# A helical minibinder against a TonB C-terminal domain

The starting design is a 91-residue minibinder that lays its second and third helices against a TonB C-terminal domain-containing protein from unclassified Asticcacaulis. All structures and binding changes here are computed, not measured.

Target: MCAGGSPALAADYVDLSDLIFYYRPEQTRYRPDHIDATDVDRGQSITLVCSITRYGHLADCEPAGEVDAEAGFVRAAIRNVESWIVADYTRSGTPTEGRQVCVTVRFDLAV

Starting design: GRPKTRKELRRAVRKLRRELLEVAGIDNENVEEVMVHFFRKMAEAESDKEKREVLSDAVRAIKSMGPIDDEELKRLLRRFFEKNGFPVPPQ

In silico complex, binder last:
């Protein structure tokens, strides 16, 4: 569903780019205590599937498919995404409550 | 009481924004739009449970904007809703 999902194939999904955000904090910057300089250059990302609540939060976020990221990063990514607030309707006019959205969170090592 | 116009609501929310800056140093441009959103959700709430859920979600949203004690923020936001016509029963 989240890996390259087409709007025509996933009627219960909305595109992240179609959401109107009232609040979307800077993406999580994660630095594990023991990460090497060589690991810093590789970057990490995770794709989450989240539901949108009636209050505009993303909730029930789960990794989409195989997780190749450190568990601490995964938890931080979920916590960050769950702080977002979206409007009740997308730019296209689709109601958001109860819909799912795919979110890719990148671990930003450049800062 | 409850604001009856958009202008009255915006005035109440701006006052809250100033209070959050003074009490917690939260200086975030999104505070006003976020609190307008939750005010609307509070106005749509039909039960005490729903009112508590709205308050809890508002606390989570503002908490993400800066360091503030959870209980202090909850008291501040509860007072905001109550002064503006939406008493929120404690759990």
């Amino acid at each position: 569903m989240c890996a390259g999902g087409s709007p025509a194939l996933a009627a219960d999904y909305v595109d992240l780019s179609d959401l109107i955000f009232y609040y979307r904090p800077e993406q999580t910057r994660y630095r594990p205590d023991h990460i090497d300089a060589t690991d810093v250059d590789r970057g990490q990302s995770i794709t989450l599937v989240c539901s949108i609540t009636r209050y505009g939060h993303l909730a029930d976020c789960e990794p989409a498919g195989e997780v190749d990221a450190e568990a601490g990063f995964v938890r931080a990514a979920i916590r960050n995404v769950e702080s977002w607030i979206v409007a009740d309707y997308t730019r296209s006019g689709t109601p958001t409550e109860g819909r799912q959205v795919c979110v890719t969170v990148r671990f930003d090592l450049a800062v | 009481g409850r604001p009856k116009t958009r202008k009255e609501l915006r005035r109440a929310v701006r006052k809250l924004r100033r209070e959050l800056l003074e009490v917690a140093g939260i200086d975030n441009e999104n505070v006003e739009e976020v609190m307008v959103h939750f005010f609307r959700k509070m106005a749509e709430a039909e039960s005490d449970k729903e009112k508590r859920e709205v308050l809890s979600d508002a606390v989570r949203a503002i908490k993400s904007m800066g360091p503030i004690d959870d209980e202090e923020l909850k008291r501040l936001l509860r007072r905001f809703f109550e002064k503006n016509g939406f008493p929120v029963p404690p759990q």

Binder helix 2 runs from the target's Tyr22 and Tyr23, past Ile85, to Arg54 and Asp88. Helix 3 runs back over the target's Tyr55 and His57 to Tyr23. Each trial alters the parent sequence, meaning the best design so far, and every change is in the binder.

## The centre of the interface

Q: How should Phe38→Ser + Glu53→Met + Asp57→Tyr + Ala61→Leu rank against the parent sequence?

A: Below it in predicted binding. In the parent sequence, these positions cover target Tyr55, His57 and Ile85. The variant cannot be placed reliably, so its contacts are unknown and no single change can be blamed.

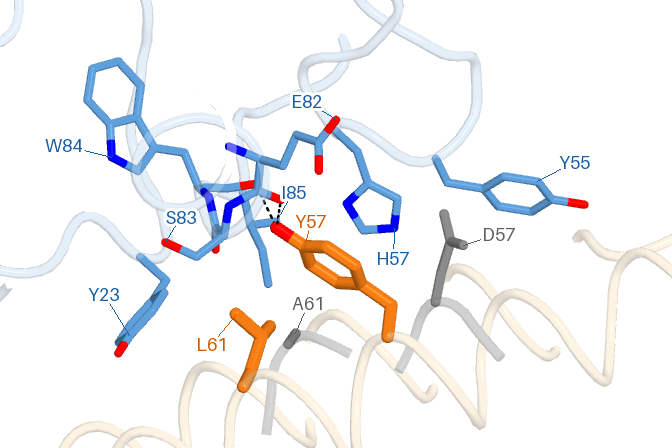
Asp57→Tyr and Ala61→Leu near target Tyr55, His57 and Ile85, with old side chains gray, new ones orange and target residues blue. Dashes in these pictures mark polar contacts in a single prediction; some don't hold up in repeat predictions, and the text doesn't count them.

Q: What is the effect of Ala61→Val on binding?

A: Negative, the model predicts. Binder Ala61 rests its methyl group on target Ile85, and with valine no dependable pose emerges. A branched side chain may fit poorly here in this parent sequence.

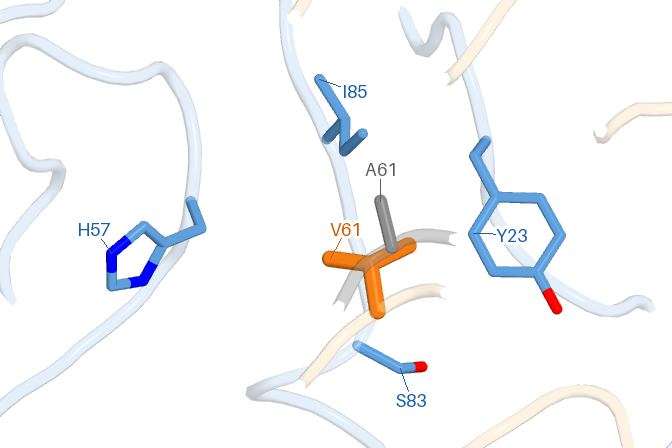
Ala61→Val beside target Tyr23, His57 and Ile85.

## The loop before helix 2 and the adjoining helices

Q: How does Asn28→Asp affect the bound state?

A: The modelled bound state is greatly stabilised. Asn28, in a binder loop, only grazes target Tyr23, whereas aspartate forms a salt bridge with target Arg29. Adding a complementary charge at nearly the same size probably explains the gain, even though binder Glu44 now lies near the similarly charged target Asp88. Asp28 is carried forward.

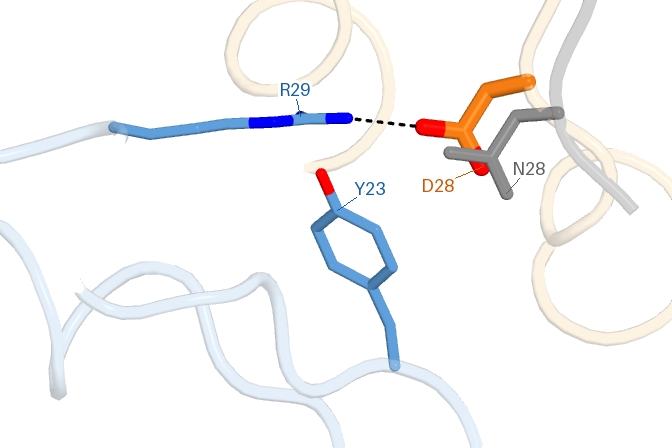
Asn28→Asp with target Tyr23 and Arg29.

Q: Where does Asp28→Tyr + His37→Asn + Glu53→Pro + Arg60→Tyr rank against the parent sequence?

A: Far below it in the prediction. The changes remove the new salt bridge's acid and replace residues touching target Tyr22, Tyr55, His57 and Ile85, and no reliable pose results. Proline may also disrupt helix 3, though its share cannot be separated.

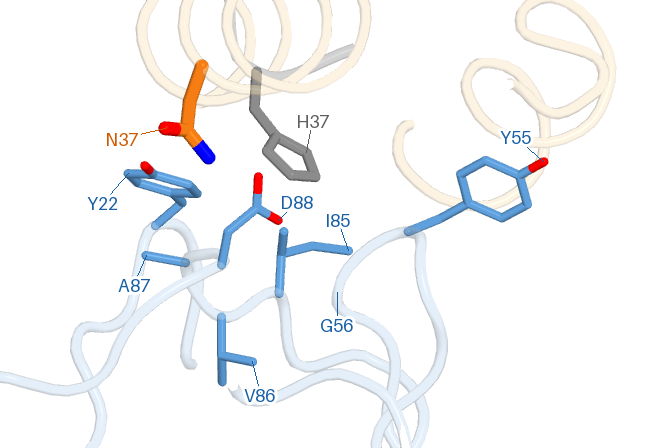
His37→Asn near target Tyr22, Tyr55 and Ile85, with the variant laid onto the earlier design's pose.

Q: What is the effect of Asn30→Ile on binding?

A: Strongly negative, as computed. Asn30 on binder helix 2 leans against target Tyr23, but isoleucine finds no lasting partner. The binder shifts, and its Glu33 loses target Tyr22 while its His37 loses target Ile85 and a hydrogen bond to the Tyr55 backbone. New helix 3 contacts apparently do not compensate.

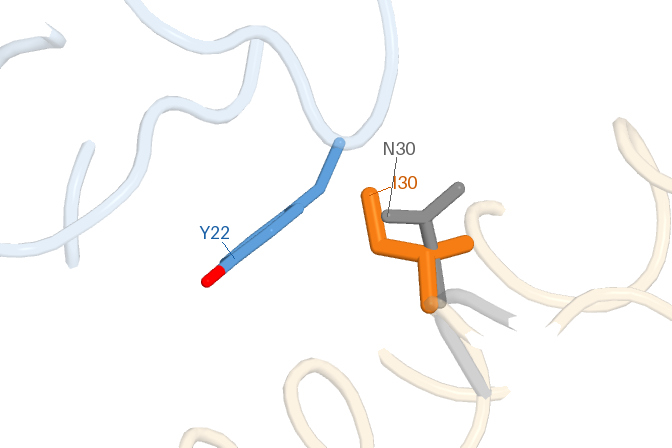
Asn30→Ile near target Tyr22, with the old binder laid onto the new pose.

## Helix 3 and the target's tyrosines

Q: How would you characterise the impact of Asp57→Ser on the bound state?

A: It is predicted to be stabilised. Binder Asp57 lies against target Tyr55 and His57 and hydrogen-bonds to the histidine. Serine keeps the Tyr55 contact and bonds to His57 through its own backbone. A smaller or uncharged residue may sit more comfortably beside these rings. Ser57 is carried forward.

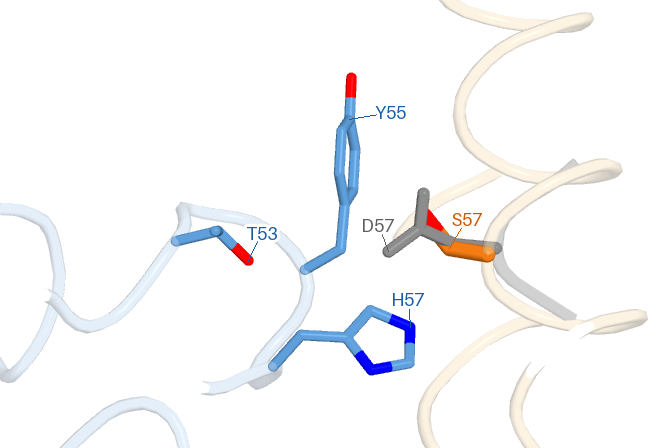
Asp57→Ser beside target Thr53, Tyr55 and His57.

Q: How should Val34→Ile + Glu50→Arg + Arg60→Met + Ser64→Asn rank against the parent sequence?

A: Below it, by prediction. Binder position 50 trades a salt bridge with target Arg54 for a like-charge pairing, and position 34 moves from target Tyr22 to Tyr23. Met60 still touches target His57 but lacks arginine's hydrogen bonds to the Leu58 and Glu82 backbones. Asn64 loses backbone bonds to target Tyr23 and Arg29, merely brushing Tyr30. The lost polar contacts may jointly explain the drop.

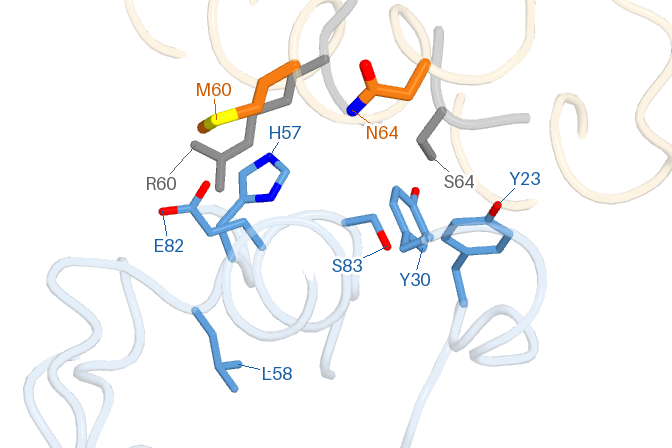
Arg60→Met and Ser64→Asn among target Tyr23, Tyr30, His57, Leu58 and Glu82.

Q: What does Asn30→Ile + Val54→Phe + Ser64→Trp + Met65→Thr do to binding?

A: The expected effect is strongly negative. Trp64 spreads over target Tyr22, Tyr23 and Arg24, and Phe54 stays on target Tyr55, but Thr65 loses methionine's hold on Tyr23. Binder His37 and Lys41 also lose their hydrogen bonds to the target backbone. Ile30, unfavourable alone earlier, may contribute.

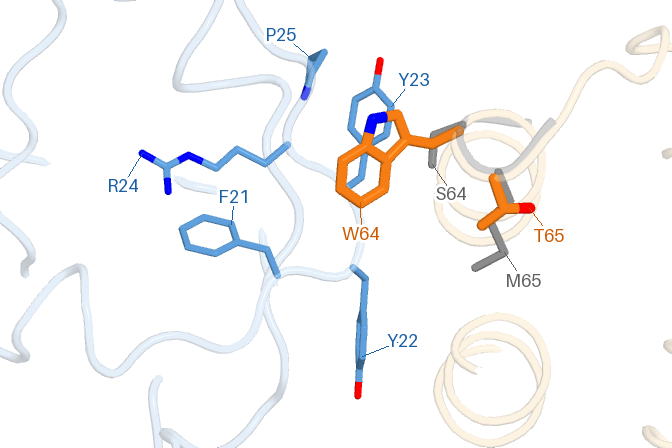
Ser64→Trp and Met65→Thr near target Tyr22, Tyr23 and Arg24, with the old binder laid onto the new pose.

## Around target Ile85, Asp88 and Arg54

Q: What happens to the bound state with Phe38→Val + Lys41→Arg + Glu53→Asp + Ala61→Asn?

A: It is greatly destabilised in the model. Binder Phe38 and Ala61 normally cover target Ile85, while Lys41 and Glu53 engage target Asp88 and Tyr55. Charges are preserved, so poorer nonpolar packing or altered reach could be responsible, but the pose is too uncertain to tell.

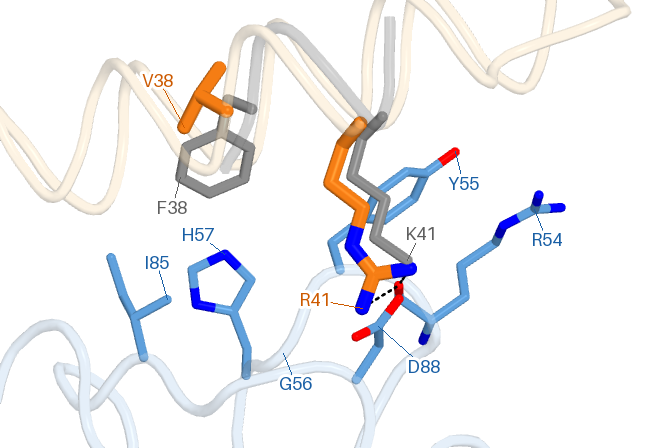
Lys41→Arg and Phe38→Val near target Arg54, Tyr55, Ile85 and Asp88.

Q: Where does His37→Asn + Phe38→Asn + Ser57→Asn + Arg60→Gln stand against the parent sequence?

A: Far below it in predicted binding. Amides replace the rings covering target Tyr22 and Ile85, along with the residues beside target His57. No trustworthy pose remains, plausibly because small polar groups cover nonpolar surface poorly.

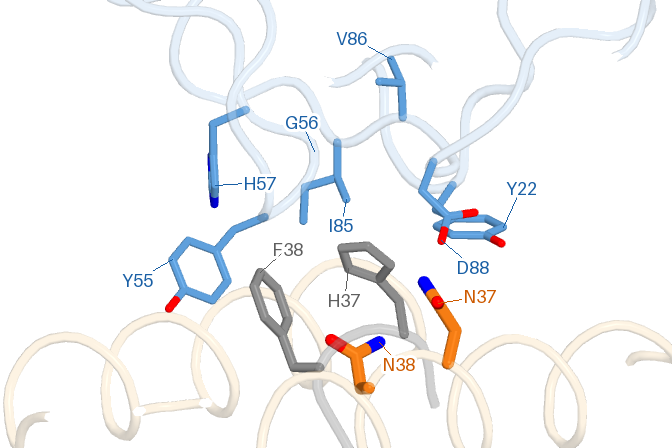
His37→Asn and Phe38→Asn near target Tyr22, Tyr55 and Ile85.

Q: What is the effect of Asp28→Glu + Val34→Asn + Glu53→Asp + Ala61→Leu on binding?

A: Strongly negative, the model predicts. The binder shifts, with Asn34 hydrogen-bonding to target His57 and the Ser83 backbone. Binder positions 38 and 61 leave target Ile85 for His57, and the shorter Asp53 loses the hydrogen bond to target Tyr55. Binder Asp28 by now only skims target Tyr23, and glutamate has no stable contact. The new bonds seem not to repay the disruption.

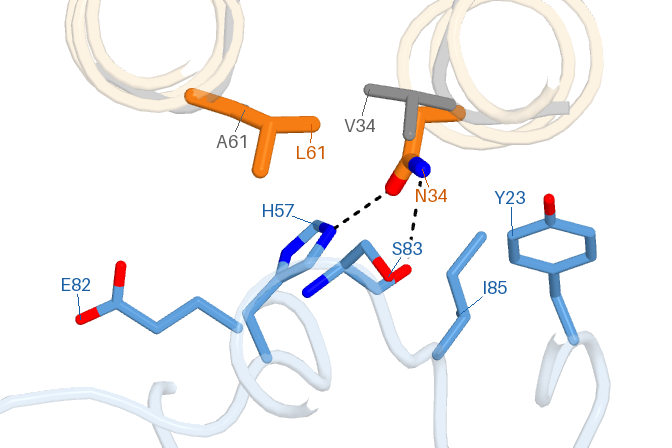
Val34→Asn and Ala61→Leu near target His57, Ser83 and Ile85, with the old binder laid onto the new pose.

Q: How does Leu9→Arg + Asn30→Ser + Lys41→His + Glu50→Arg affect the bound state?

A: The computed bound state is stabilised. His41 gives up lysine's salt bridge to target Asp88 for a hydrogen bond and lies against target Arg54 and Tyr55, while binder Arg40 takes over the bridge. Arg50 loses glutamate's salt bridge to target Arg54 but packs against it despite their like charges. Ser30 keeps the contact with target Tyr23, and position 9, on helix 1, has no steady partner before or after.

The rearrangement around target Asp88 may help, although binder His37 loses target Ile85 and no change is isolated. All four are carried forward.

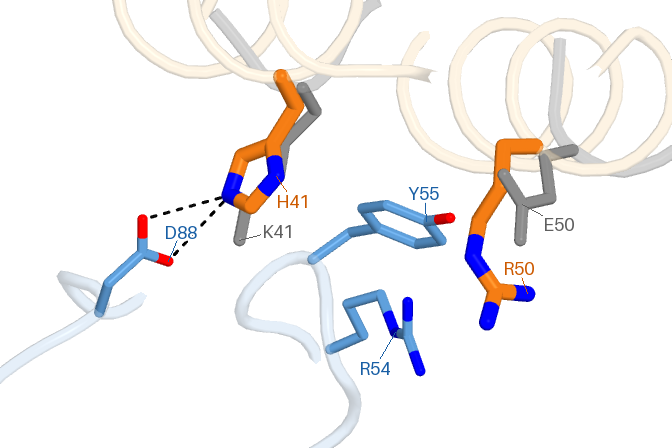
Lys41→His and Glu50→Arg with target Arg54, Tyr55 and Asp88.

## Target Tyr22 and Tyr23

Q: How should Glu33→Met rank against the parent sequence?

A: About level in predicted binding. Both side chains reach from helix 2 to lie on target Tyr22, suggesting that this contact needs no charge. Glu33 stays.

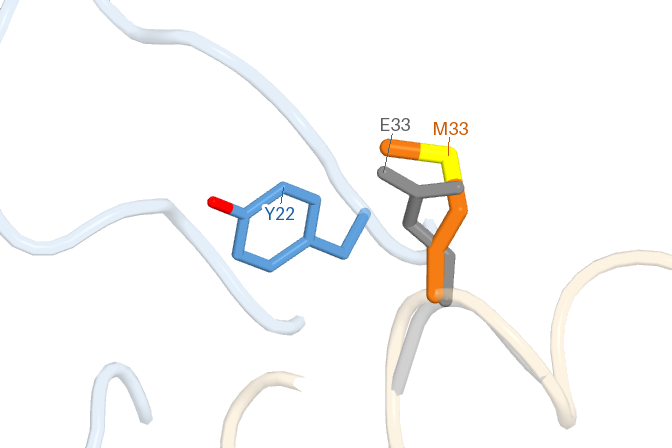
Glu33→Met beside target Tyr22.

Q: What is the effect of Met65→Ile on binding?

A: Neutral, as modelled. Isoleucine preserves the nonpolar contact from helix 3 to target Tyr23. It adds a backbone hydrogen bond to target Arg29 without evident benefit, and Met65 stays.

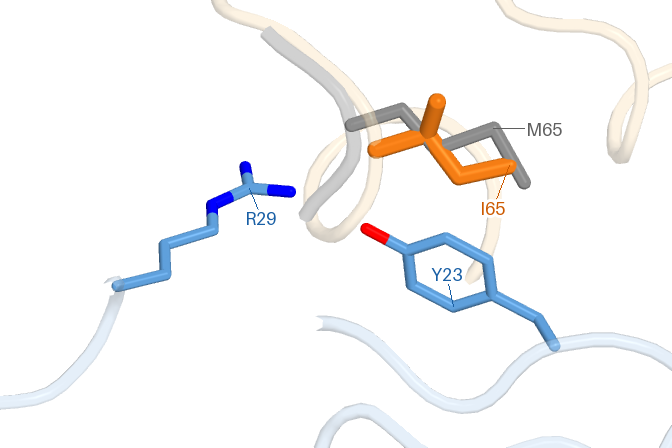
Met65→Ile with target Tyr23 and Arg29.

Q: What is the impact of Glu33→Asp on the bound state?

A: It is essentially unaltered in the prediction. The shorter acid still touches target Tyr22, so length also seems to matter little here. The change is not kept.

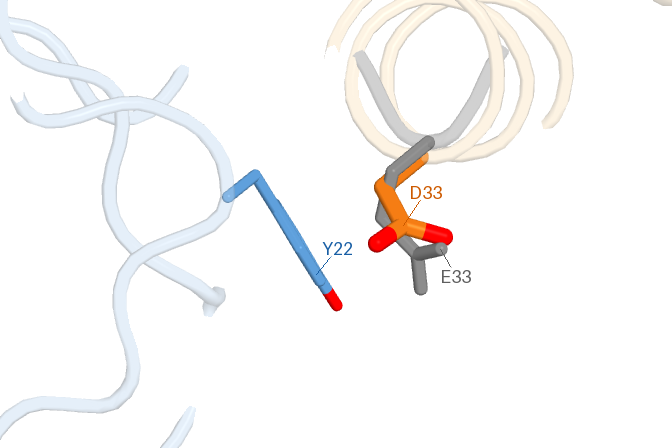
Glu33→Asp beside target Tyr22.

## Target Tyr55, His57 and their neighbours

Q: Where does Arg60→Phe rank against the parent sequence?

A: Roughly level, by computation. Phenylalanine gives up arginine's hydrogen bonds to the backbone of target Leu58 and Glu82, but rests against His57 and Glu82. Ring packing may offset the lost bonds. Arg60 stays.

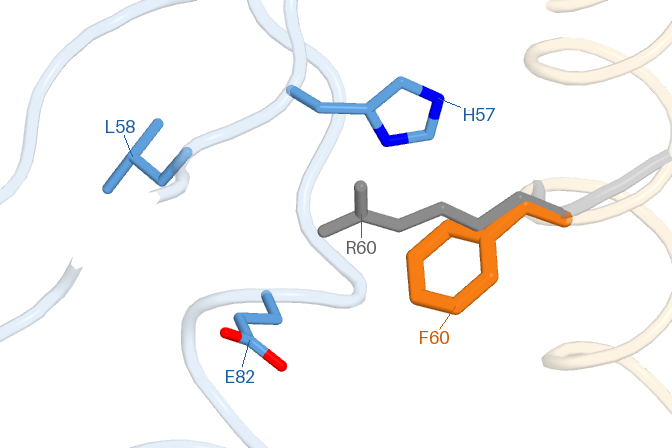
Arg60→Phe with target His57, Leu58 and Glu82.

Q: What is the effect of Ser57→Met on binding?

A: Neutral, the model predicts. Methionine touches target Tyr55 and His57 without the backbone hydrogen bond seen with serine. Since a larger residue does as well, serine's earlier gain may owe more to removing charge than to saving space. Ser57 stays.

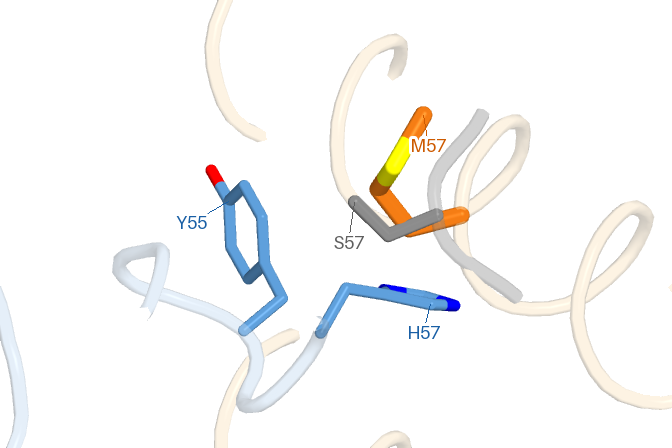
Ser57→Met beside target Tyr55 and His57.

Q: How does His41→Met + Arg50→Trp + Val54→Lys + Met65→Ile affect the bound state?

A: It is predicted to be greatly destabilised. The model settles on no pose. Ile65 is tolerated alone, so suspicion falls on the other changes, which replace residues touching target Arg54, Tyr55 and Asp88 and put a charge where valine meets the tyrosine.

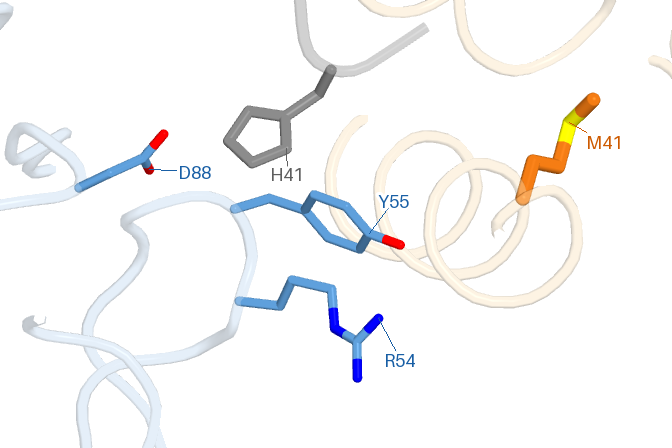
His41→Met near target Arg54, Tyr55 and Asp88, with the variant laid onto the earlier design's pose.

Q: How should Ala61→Thr rank against the parent sequence?

A: About level in modelled binding. Threonine keeps the contact with target Ile85 and adds Tyr23, while binder Ser57 gains contact with target His57. Similarly shaped valine fares worse in the starting design, so branching alone cannot explain that result; the hydroxyl or the changed parent sequence may matter. Ala61 stays.

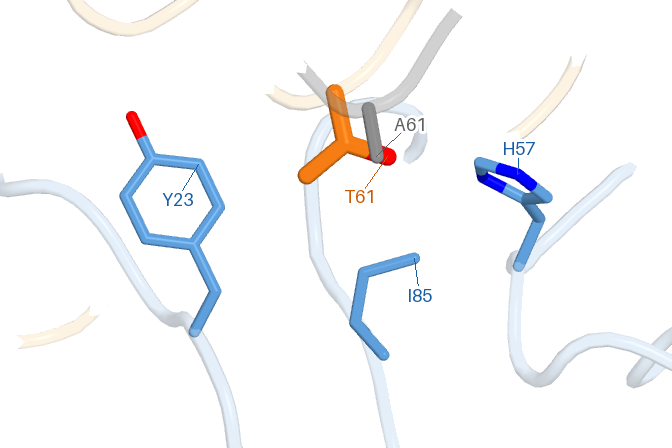
Ala61→Thr among target Tyr23, His57 and Ile85.

## The whole interface

The best design carries Leu9→Arg + Asn28→Asp + Asn30→Ser + Lys41→His + Glu50→Arg + Asp57→Ser. It is predicted to bind far better than the start, with a confidently modelled interface.

Final design: GRPKTRKERRRAVRKLRRELLEVAGIDDESVEEVMVHFFRHMAEAESDKRKREVLSSAVRAIKSMGPIDDEELKRLLRRFFEKNGFPVPPQ

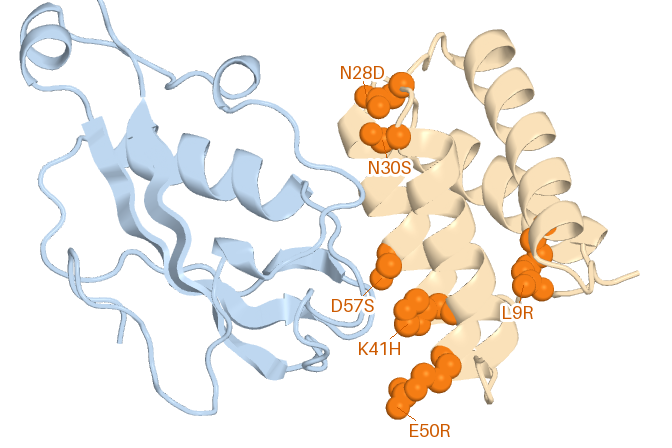
The final complex, with the target pale blue, the binder pale orange and side chains that differ from the start as orange spheres.

The predictions favour a binder that covers target Ile85 with nonpolar Val34, Phe38 and Ala61, and holds target Tyr55 through packing from Val54 and hydrogen bonds from His37 and Glu53. Binder Arg40 and His41 supply polar partners for target Asp88. Most of these positions are changed only in groups, if at all, so their individual importance is inferred.

The clearest single gains come from aspartate at binder position 28, although its salt bridge to target Arg29 does not persist in the final model, and from an uncharged residue at 57. Binder position 30 suits a small polar side chain against target Tyr23. There is latitude at binder positions 33, 60 and 65, where the single changes tried preserve packing on the target's rings, and 61 accepts threonine.

The predictions argue against isoleucine at binder position 30, valine at 61 at least in the starting design, and combined changes that strip the packing and hydrogen bonds around target Tyr55 and Ile85.